The binder covers a patch of helices, loops and a short stretch of strand on KdsC, the 3-deoxy-D-manno-octulosonate 8-phosphate phosphatase of Gammaproteobacteria. Charged side chains are plentiful on this surface, mingled with exposed backbone. The binder is a nanobody of 114 residues, numbered sequentially rather than by an antibody scheme. All structures and binding effects described here, however plausible, are computed and not measured.

Target sequence: MGNIDSQIIKKANAVDLLIFDVDGVLTDGGIYISENGEESKRFFAQDGHGIKILQSINVEIAILSGRYSKSVEVRGKELGIKFIIQNSKDKYSDFKKNFMDKYKPENVCFVGDDIVDINLMKDAGLSITVPGANYNDVRKHADWITPRLGGFGAARDVCDLIYYAKKKNGPE

Starting nanobody: QVQLVESGGGLVQAEGSLRLSCLVSGDSLSNNKVGWYRQAPGKQREFVARIFISGYASYADSVRGRFTISKDNSKKTLYLQMGSLQPEDTAVYYCRLFRADGYWGQGTQVTVSS

A model of the two together, with the target as the first chain:
């Protein structure tokens, strides 16, 4: 944390809403699909702890996914996430529809990993990707790349960044 | 290749006004967050203002209420309306696209005399 660009810390300090993609961010991108069409996913416990820590300091957490999975709904509710948006066909449109009446773009962090995330990444106050994002265009629009991979602590890295930035500029 | 051309700088008396312009090539103005930085002699380059693709504008505390950022996508031009200018606003002003590859123009000098 101490060697992160001061402009990234300033952007992280301003975050009031943190939006996660699921596949490749909260997960490693693996999707288990049964013969009956049911999906399951593997989540990482440290990411959940990071989310709870940010909620305790009044950072709102949201999920915005292009797929639907019941496991995402279950995990999100377990973590107290009020905004779980799945089946998104256009993430920037869903962001505008659901969040822009309450959250200024400069106060939004979005974590994405693929081409479909670029339009939202372009207009978030803080845009973050993960090391598994292989497209140069995704990386070009990220302000920061997490040290850890999706599903293995990337979301926790984001939570820790925001927490650090807010405590560094807190009352004490 | 993206080109940014700043203009509108000059010498102005304290409490005066200036309007800076930045011509942005191609579709880059409508497709990116864009804004202004400035660098005073002997100081680090600092953020002044930016405008998001959505049209939302944000400002550094030192200029809030005095400066207004705007854009005209059809003219491919970003603007900075500077009012109530003070000597400490003296700097070279730079237009920038907010992207990882970070484009900078040559800048335009603003000098505010007391």

In the starting model, the binder's CDR2 loop lies across target residues Lys104 to Glu106 and Lys122 to Gly125. CDR1 reaches the backbone of target Ala124, and CDR3 meets target Lys140 and His141. Each mutant is made from the best design so far and compared with it.

The first mutant has asparagine in place of Arg50, a CDR2 residue whose positive charge sits near that of target Lys11. It is predicted to be a weaker binder than the starting design, which is retained. No reliable bound arrangement emerges. Removing a repulsion might seem helpful, but the arginine may offer something in return, perhaps attraction to nearby target Glu106.

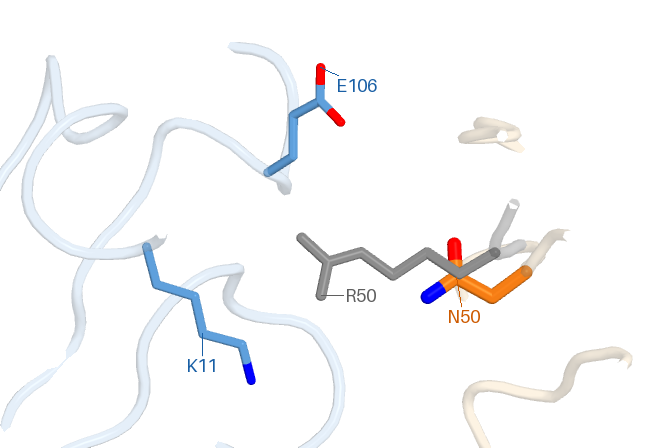
Asparagine in place of Arg50 beside target Lys11 and Glu106, with the old side chain gray, the new one orange and target residues blue. Throughout, dashed lines are the polar contacts of just the one model drawn; a bond that most other predictions lack is treated as absent in the text.

The next mutant has aspartate in place of Phe98, a CDR3 residue with no persistent contact with the target. The substitution is predicted to be highly beneficial, and this mutant becomes the best design so far. Asp98 makes no persistent contact either, so direct interactions do not explain the gain. A negative charge may suit the lysine-bearing surface, or the loop may settle differently.

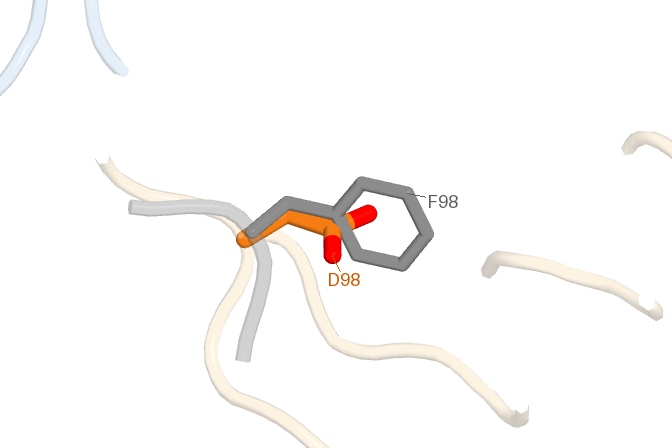
Aspartate in place of Phe98, with no target residue near enough to be drawn.

Consider tryptophan's smaller aromatic relative, tyrosine, in place of Ala100. This CDR3 alanine rests against target Lys140 and shares a backbone hydrogen bond with it. The modelled hold on the target is looser, so alanine stays. Tyr100 keeps those interactions, adds a backbone bond to target Ala142 and touches Ile145, while binder Lys33 exchanges contact with target Asp123 for a salt bridge to Asp143. The added contacts do not account for the loss, although the ring may fit awkwardly in this pose.

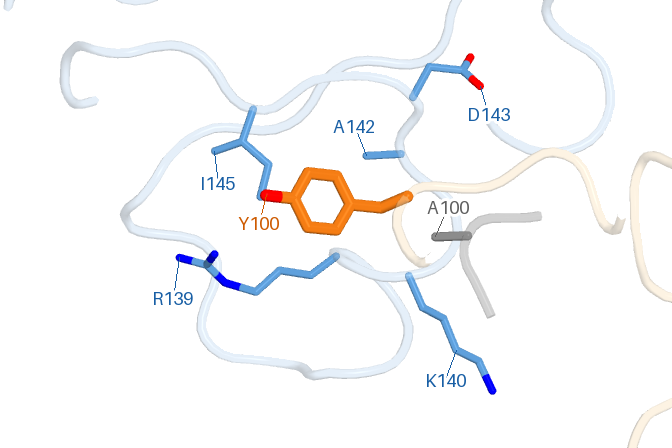
Tyrosine in place of Ala100, with target Arg139, Lys140, Ala142, Asp143 and Ile145.

In CDR1, tyrosine is put in place of Asn32, which only grazes target His141. The predicted interaction loses strength, and the substitution is set aside. The ring does lie against His141, but binder Lys33 and Ile53 stop packing against target Asp123, and Ala100 against Lys140. Making room for it seems to cost more elsewhere than it returns.

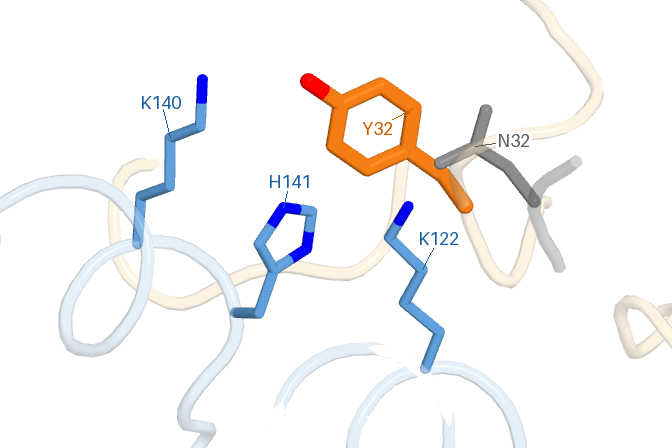
Tyrosine in place of Asn32, near target Lys122, Lys140 and His141.

Another mutant combines leucine in place of Asn32, isoleucine in place of Phe52 and aspartate in place of Ala100. The original residues respectively brush target His141, cover Pro105, Glu106, Asp123 and Gly125, and meet Lys140. The complex is expected to form far less readily, and all three substitutions are dropped. The binder has no dependable placement. Loss of the broad Phe52 ring is a plausible cause, but its effect cannot be separated from the others.

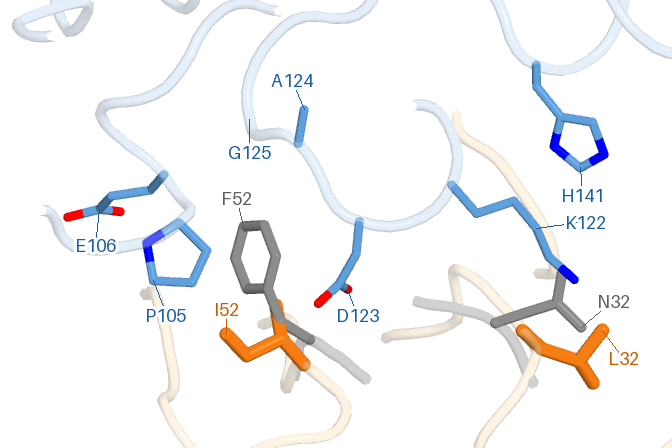
Isoleucine in place of Phe52 and leucine in place of Asn32, overlaid on the earlier pose with target Pro105, Glu106, Lys122 to Gly125 and His141.

Arginine in place of Phe52 changes only the ring that spans the target's Pro105 and Asp123 segments. This mutant is predicted to be a much weaker binder, and phenylalanine remains. The model finds no convincing way to dock it. Although target Glu106 and Asp123 offer negative charges, a long, flexible side chain probably cannot reproduce the fit of a compact ring against proline and glycine.

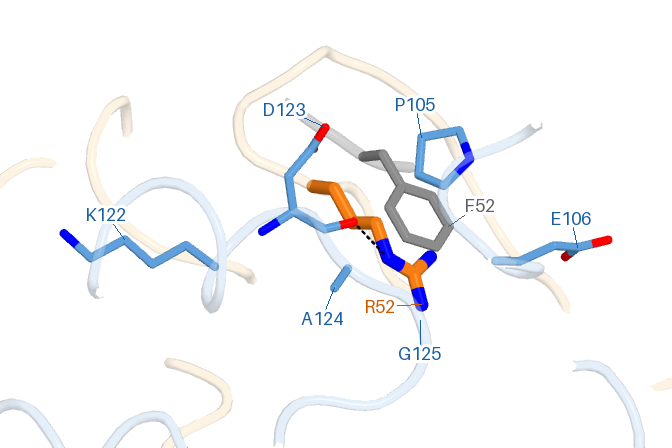
Arginine in place of Phe52, with target Pro105, Glu106 and Lys122 to Gly125.

The following mutant has alanine in place of Lys33, glutamine in place of Arg99 and threonine in place of Ala100. Lys33 lies against target Lys122 and Asp123 and hydrogen-bonds to the Ala124 backbone. Arg99 touches target His141 near the like charge of Lys140, the partner of Ala100. The combination is predicted to be very harmful and is discarded. Its bound position is uncertain. Alanine cannot replace the lysine's hydrogen bond, though any of the three substitutions could contribute.

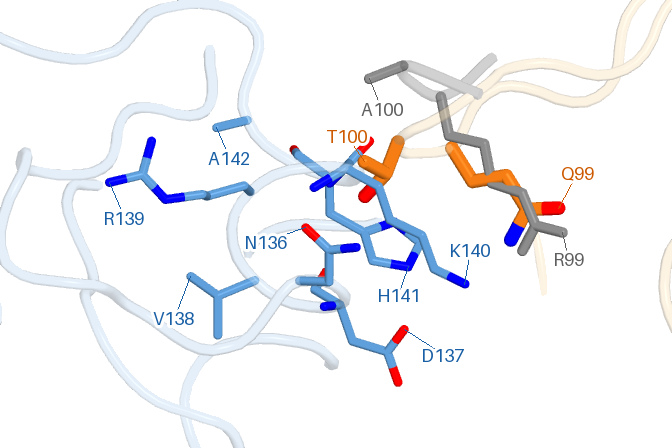
Threonine in place of Ala100 and glutamine in place of Arg99, superimposed on the earlier pose beside target Asn136 to Ala142.

Valine in place of Ile53 shortens a CDR2 side chain that contacts target Lys122 and Asp123, at a position whose backbone hydrogen-bonds to Asp123. The computed hold is neither appreciably firmer nor looser, and isoleucine is kept. Valine gives up the packing against Asp123 but preserves the Lys122 contact and the backbone bond. The extra carbon of isoleucine thus appears dispensable.

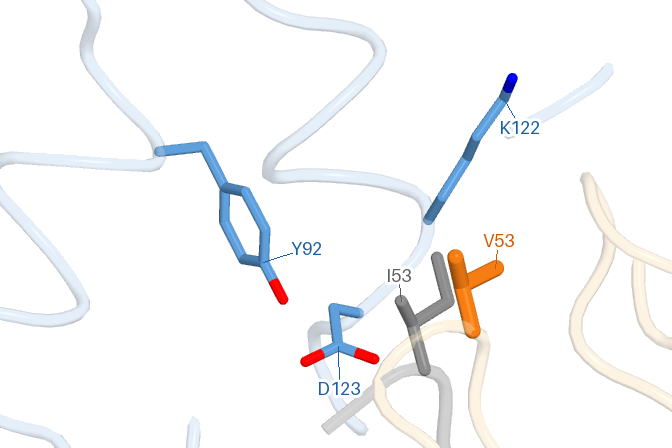
Valine in place of Ile53, with target Tyr92, Lys122 and Asp123.

Asparagine in place of Lys33 alters, by itself, the residue that reaches past target Lys122 and Asp123 to the Ala124 backbone. The predicted interaction loses a great deal of strength, so lysine stays. No trustworthy complex is obtained. Asparagine can donate hydrogen bonds but is short and neutral, which suggests that this site needs the reach of lysine, its charge, or both.

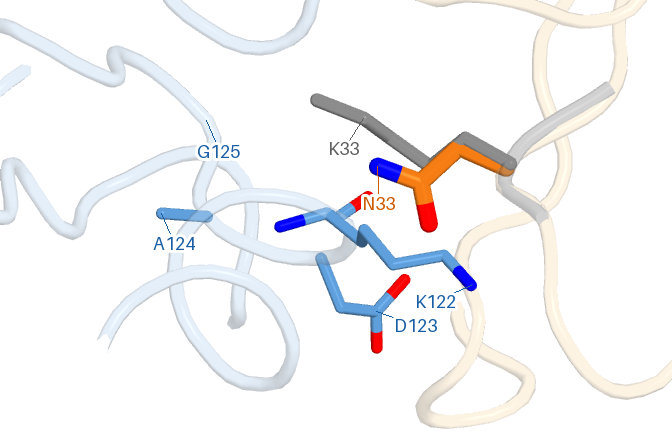
Asparagine in place of Lys33, laid onto the earlier pose with target Lys122 to Gly125.

Next come glutamine in place of Asn31, histidine in place of Phe52 and aspartate in place of Tyr56. Asn31 makes a backbone hydrogen bond to target Lys122, and Phe52 covers the patch around Pro105 and Asp123. Tyr56 lies along target Lys104 to Glu106 and hydrogen-bonds to Glu106. The complex is expected to form about as readily as before, and the best design is unchanged. Gln31 retains the backbone bond, whereas Asp56 touches only Pro105. His52 keeps much of the ring packing and hydrogen-bonds to target Glu106 and Asp123, and binder Arg50 gains a salt bridge to Glu106. These polar gains may offset the lost tyrosine contacts.

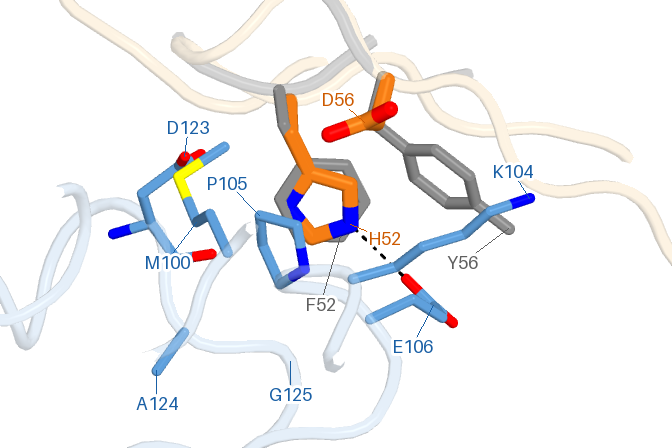
Histidine in place of Phe52 and aspartate in place of Tyr56, with target Lys104 to Glu106 and Asp123 to Gly125.

Glutamine in place of Arg99, now on its own, removes a positive charge beside target Lys140 from a residue that touches His141. The mutant is predicted to be a roughly equivalent binder and is not adopted. Gln99 only skims both residues, and binder Ala100 stops packing against Lys140. Relief of repulsion may balance the reduced contact. This substitution alone is therefore unlikely to explain the result when it accompanied Ala33 and Thr100.

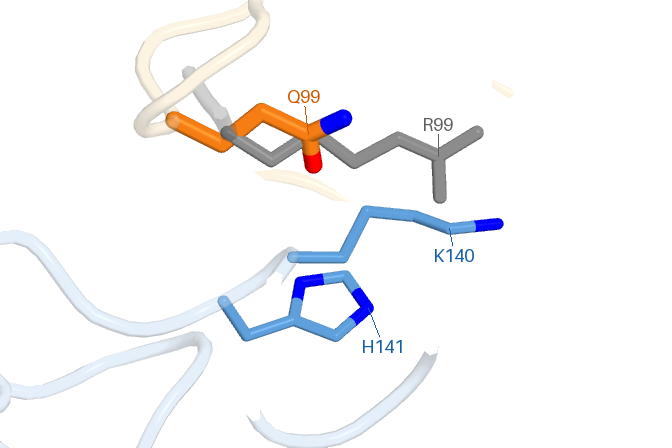
Glutamine in place of Arg99, beside target Lys140 and His141.

Phenylalanine in place of Tyr56 removes the hydroxyl from a side chain that hydrogen-bonds to target Glu106. The predicted effect on binding is negligible, and tyrosine is retained. The bond disappears, but the ring still lies along target Lys104, Pro105 and Glu106. The bond probably contributes little, as is common where water competes for the same partners.

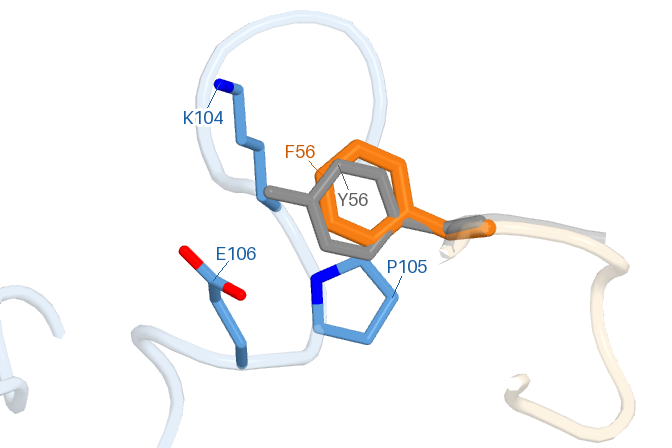
Phenylalanine in place of Tyr56, against target Lys104, Pro105 and Glu106.

A further mutant has leucine in place of Phe52, valine in place of Ile53 and arginine in place of Tyr56. Together the original side chains cover target Lys104 to Glu106, Lys122, Asp123 and Gly125. The modelled hold is looser, and none of the substitutions is kept. The binder shifts, leaving Leu52 touching only Asp123, Val53 only Lys122 and Arg56 only Pro105. Binder Lys33 finds new polar partners, but Ala100 loses target Lys140. Since valine alone made little difference, removing both rings is the likelier cause.

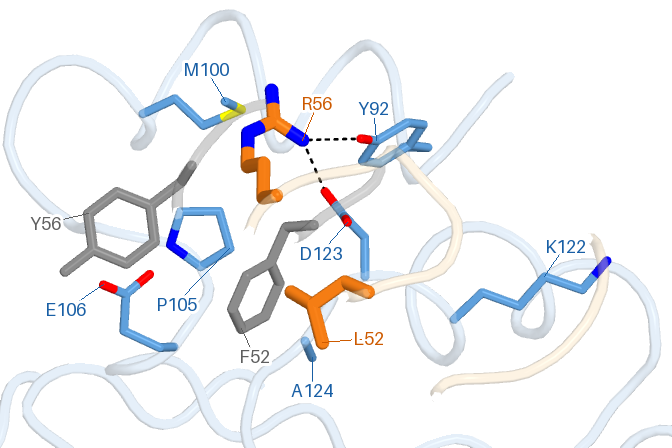
Leucine in place of Phe52 and arginine in place of Tyr56, with target Pro105, Glu106 and Lys122 to Ala124.

Now take aspartate in place of Asn31, tyrosine in place of Asn32 and alanine in place of Ile53. Asn31 bonds through its backbone to target Lys122, Asn32 grazes His141, and Ile53 sits against Lys122 and Asp123. The predicted interaction gains greatly in strength, making this the best design so far. In a shifted pose, Asp31 forms a salt bridge with target Lys122 and a backbone bond to His141. Tyr32 lies against target Lys140 and His141, and Ala53 preserves the Lys122 contact and the backbone bond to Asp123. Binder Lys33 gains bonds to target Ser127 and Asp143, and framework Tyr37 meets target Gln7. Tyr32 was unfavorable alone, so the new charge pair or the room freed at position 53 may help accommodate it. No one substitution can be given the credit.

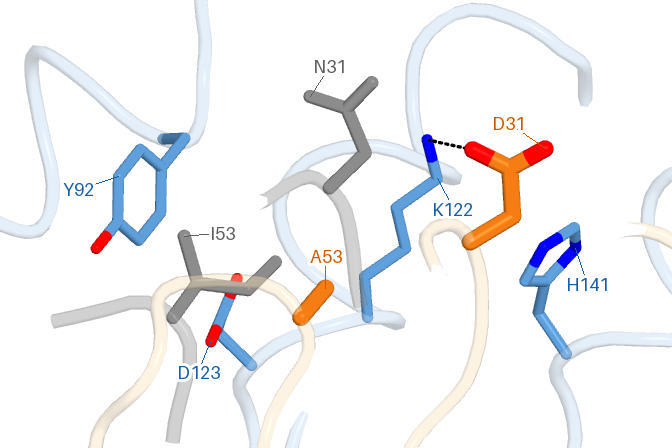
Alanine in place of Ile53 and aspartate in place of Asn31, with target Tyr92, Lys122, Asp123 and His141.

From this design comes a mutant with asparagine in place of Asp31, tryptophan in place of Phe52 and arginine in place of Asp98. Asp31 pairs with target Lys122, Phe52 covers Pro105, Glu106 and Asp123 to Gly125, and Asp98 now forms a salt bridge with Lys11. The complex is expected to form far less readily, so the previous design stands. No credible binding geometry is found. Loss of the salt bridges, repulsion from target Lys11 and an oversized ring could each play a part.

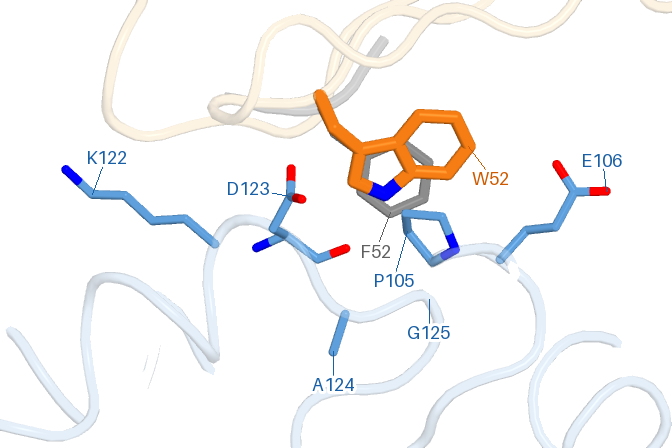
Tryptophan in place of Phe52, with target Pro105, Glu106 and Lys122 to Gly125.

Tyrosine in place of Ala100 is then tested in the new background, where the alanine shares a backbone hydrogen bond with target Ala142. The mutant is predicted to be a stronger binder and is carried forward. Tyr100 keeps that bond and packs against target Arg139, Asp143 and Ile145. The same substitution was unfavorable earlier, so the shifted pose seems to have given the ring a better seat.

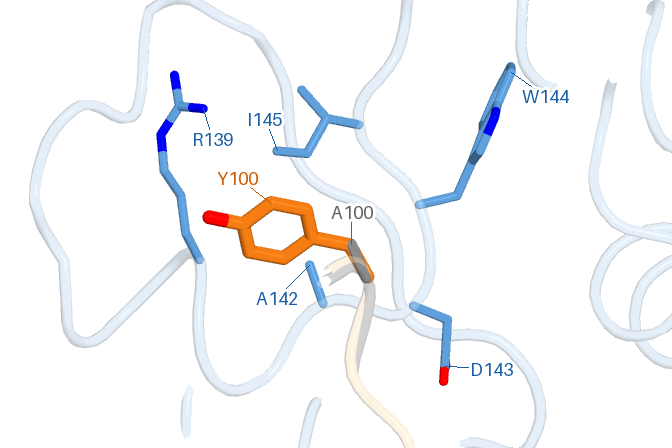
Tyrosine in place of Ala100, with target Arg139 and Ala142 to Ile145.

This last mutant is the best design overall. It differs from the start by Asp31, Tyr32, Ala53, Asp98 and Tyr100, has a confidently modelled interface, and is predicted to bind far better.

Final nanobody: QVQLVESGGGLVQAEGSLRLSCLVSGDSLSDYKVGWYRQAPGKQREFVARIFASGYASYADSVRGRFTISKDNSKKTLYLQMGSLQPEDTAVYYCRLDRYDGYWGQGTQVTVSS

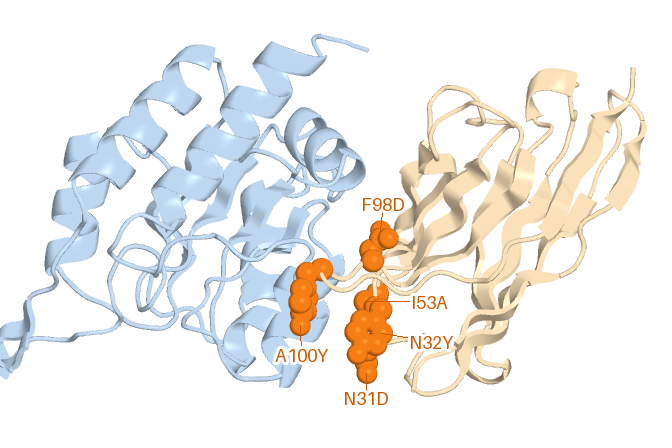
The whole final complex, with the target pale blue, the binder pale orange and side chains that differ from the start as orange spheres.

For this target, the predictions favor a binder anchored by Lys33 and a compact ring at position 52. The lysine reaches target Ala124, Ser127 and Asp143, while the ring spans the Pro105 and Asp123 segments. Phenylalanine serves there, and histidine is tolerated in one combination. Aspartates at binder positions 31 and 98 complement target Lys122 and Lys11. Tyrosines at 32 and 100 cover the stretch from target Arg139 to Ile145, but are favored only in the shifted pose that comes with Asp31, Tyr32 and Ala53 together. Position 53 can be small, with its backbone bond to target Asp123 intact, and neither the hydroxyl of Tyr56 nor the charge of Arg99 appears essential.

The predictions argue against shortening Lys33, replacing Arg50 with asparagine, or putting arginine at position 52. Aliphatic residues and tryptophan at 52, and arginine at 98, are also suspect, though they appear only alongside other substitutions. An added contact is no guarantee of stronger predicted binding, because the value of a large side chain depends on the pose its neighbors allow.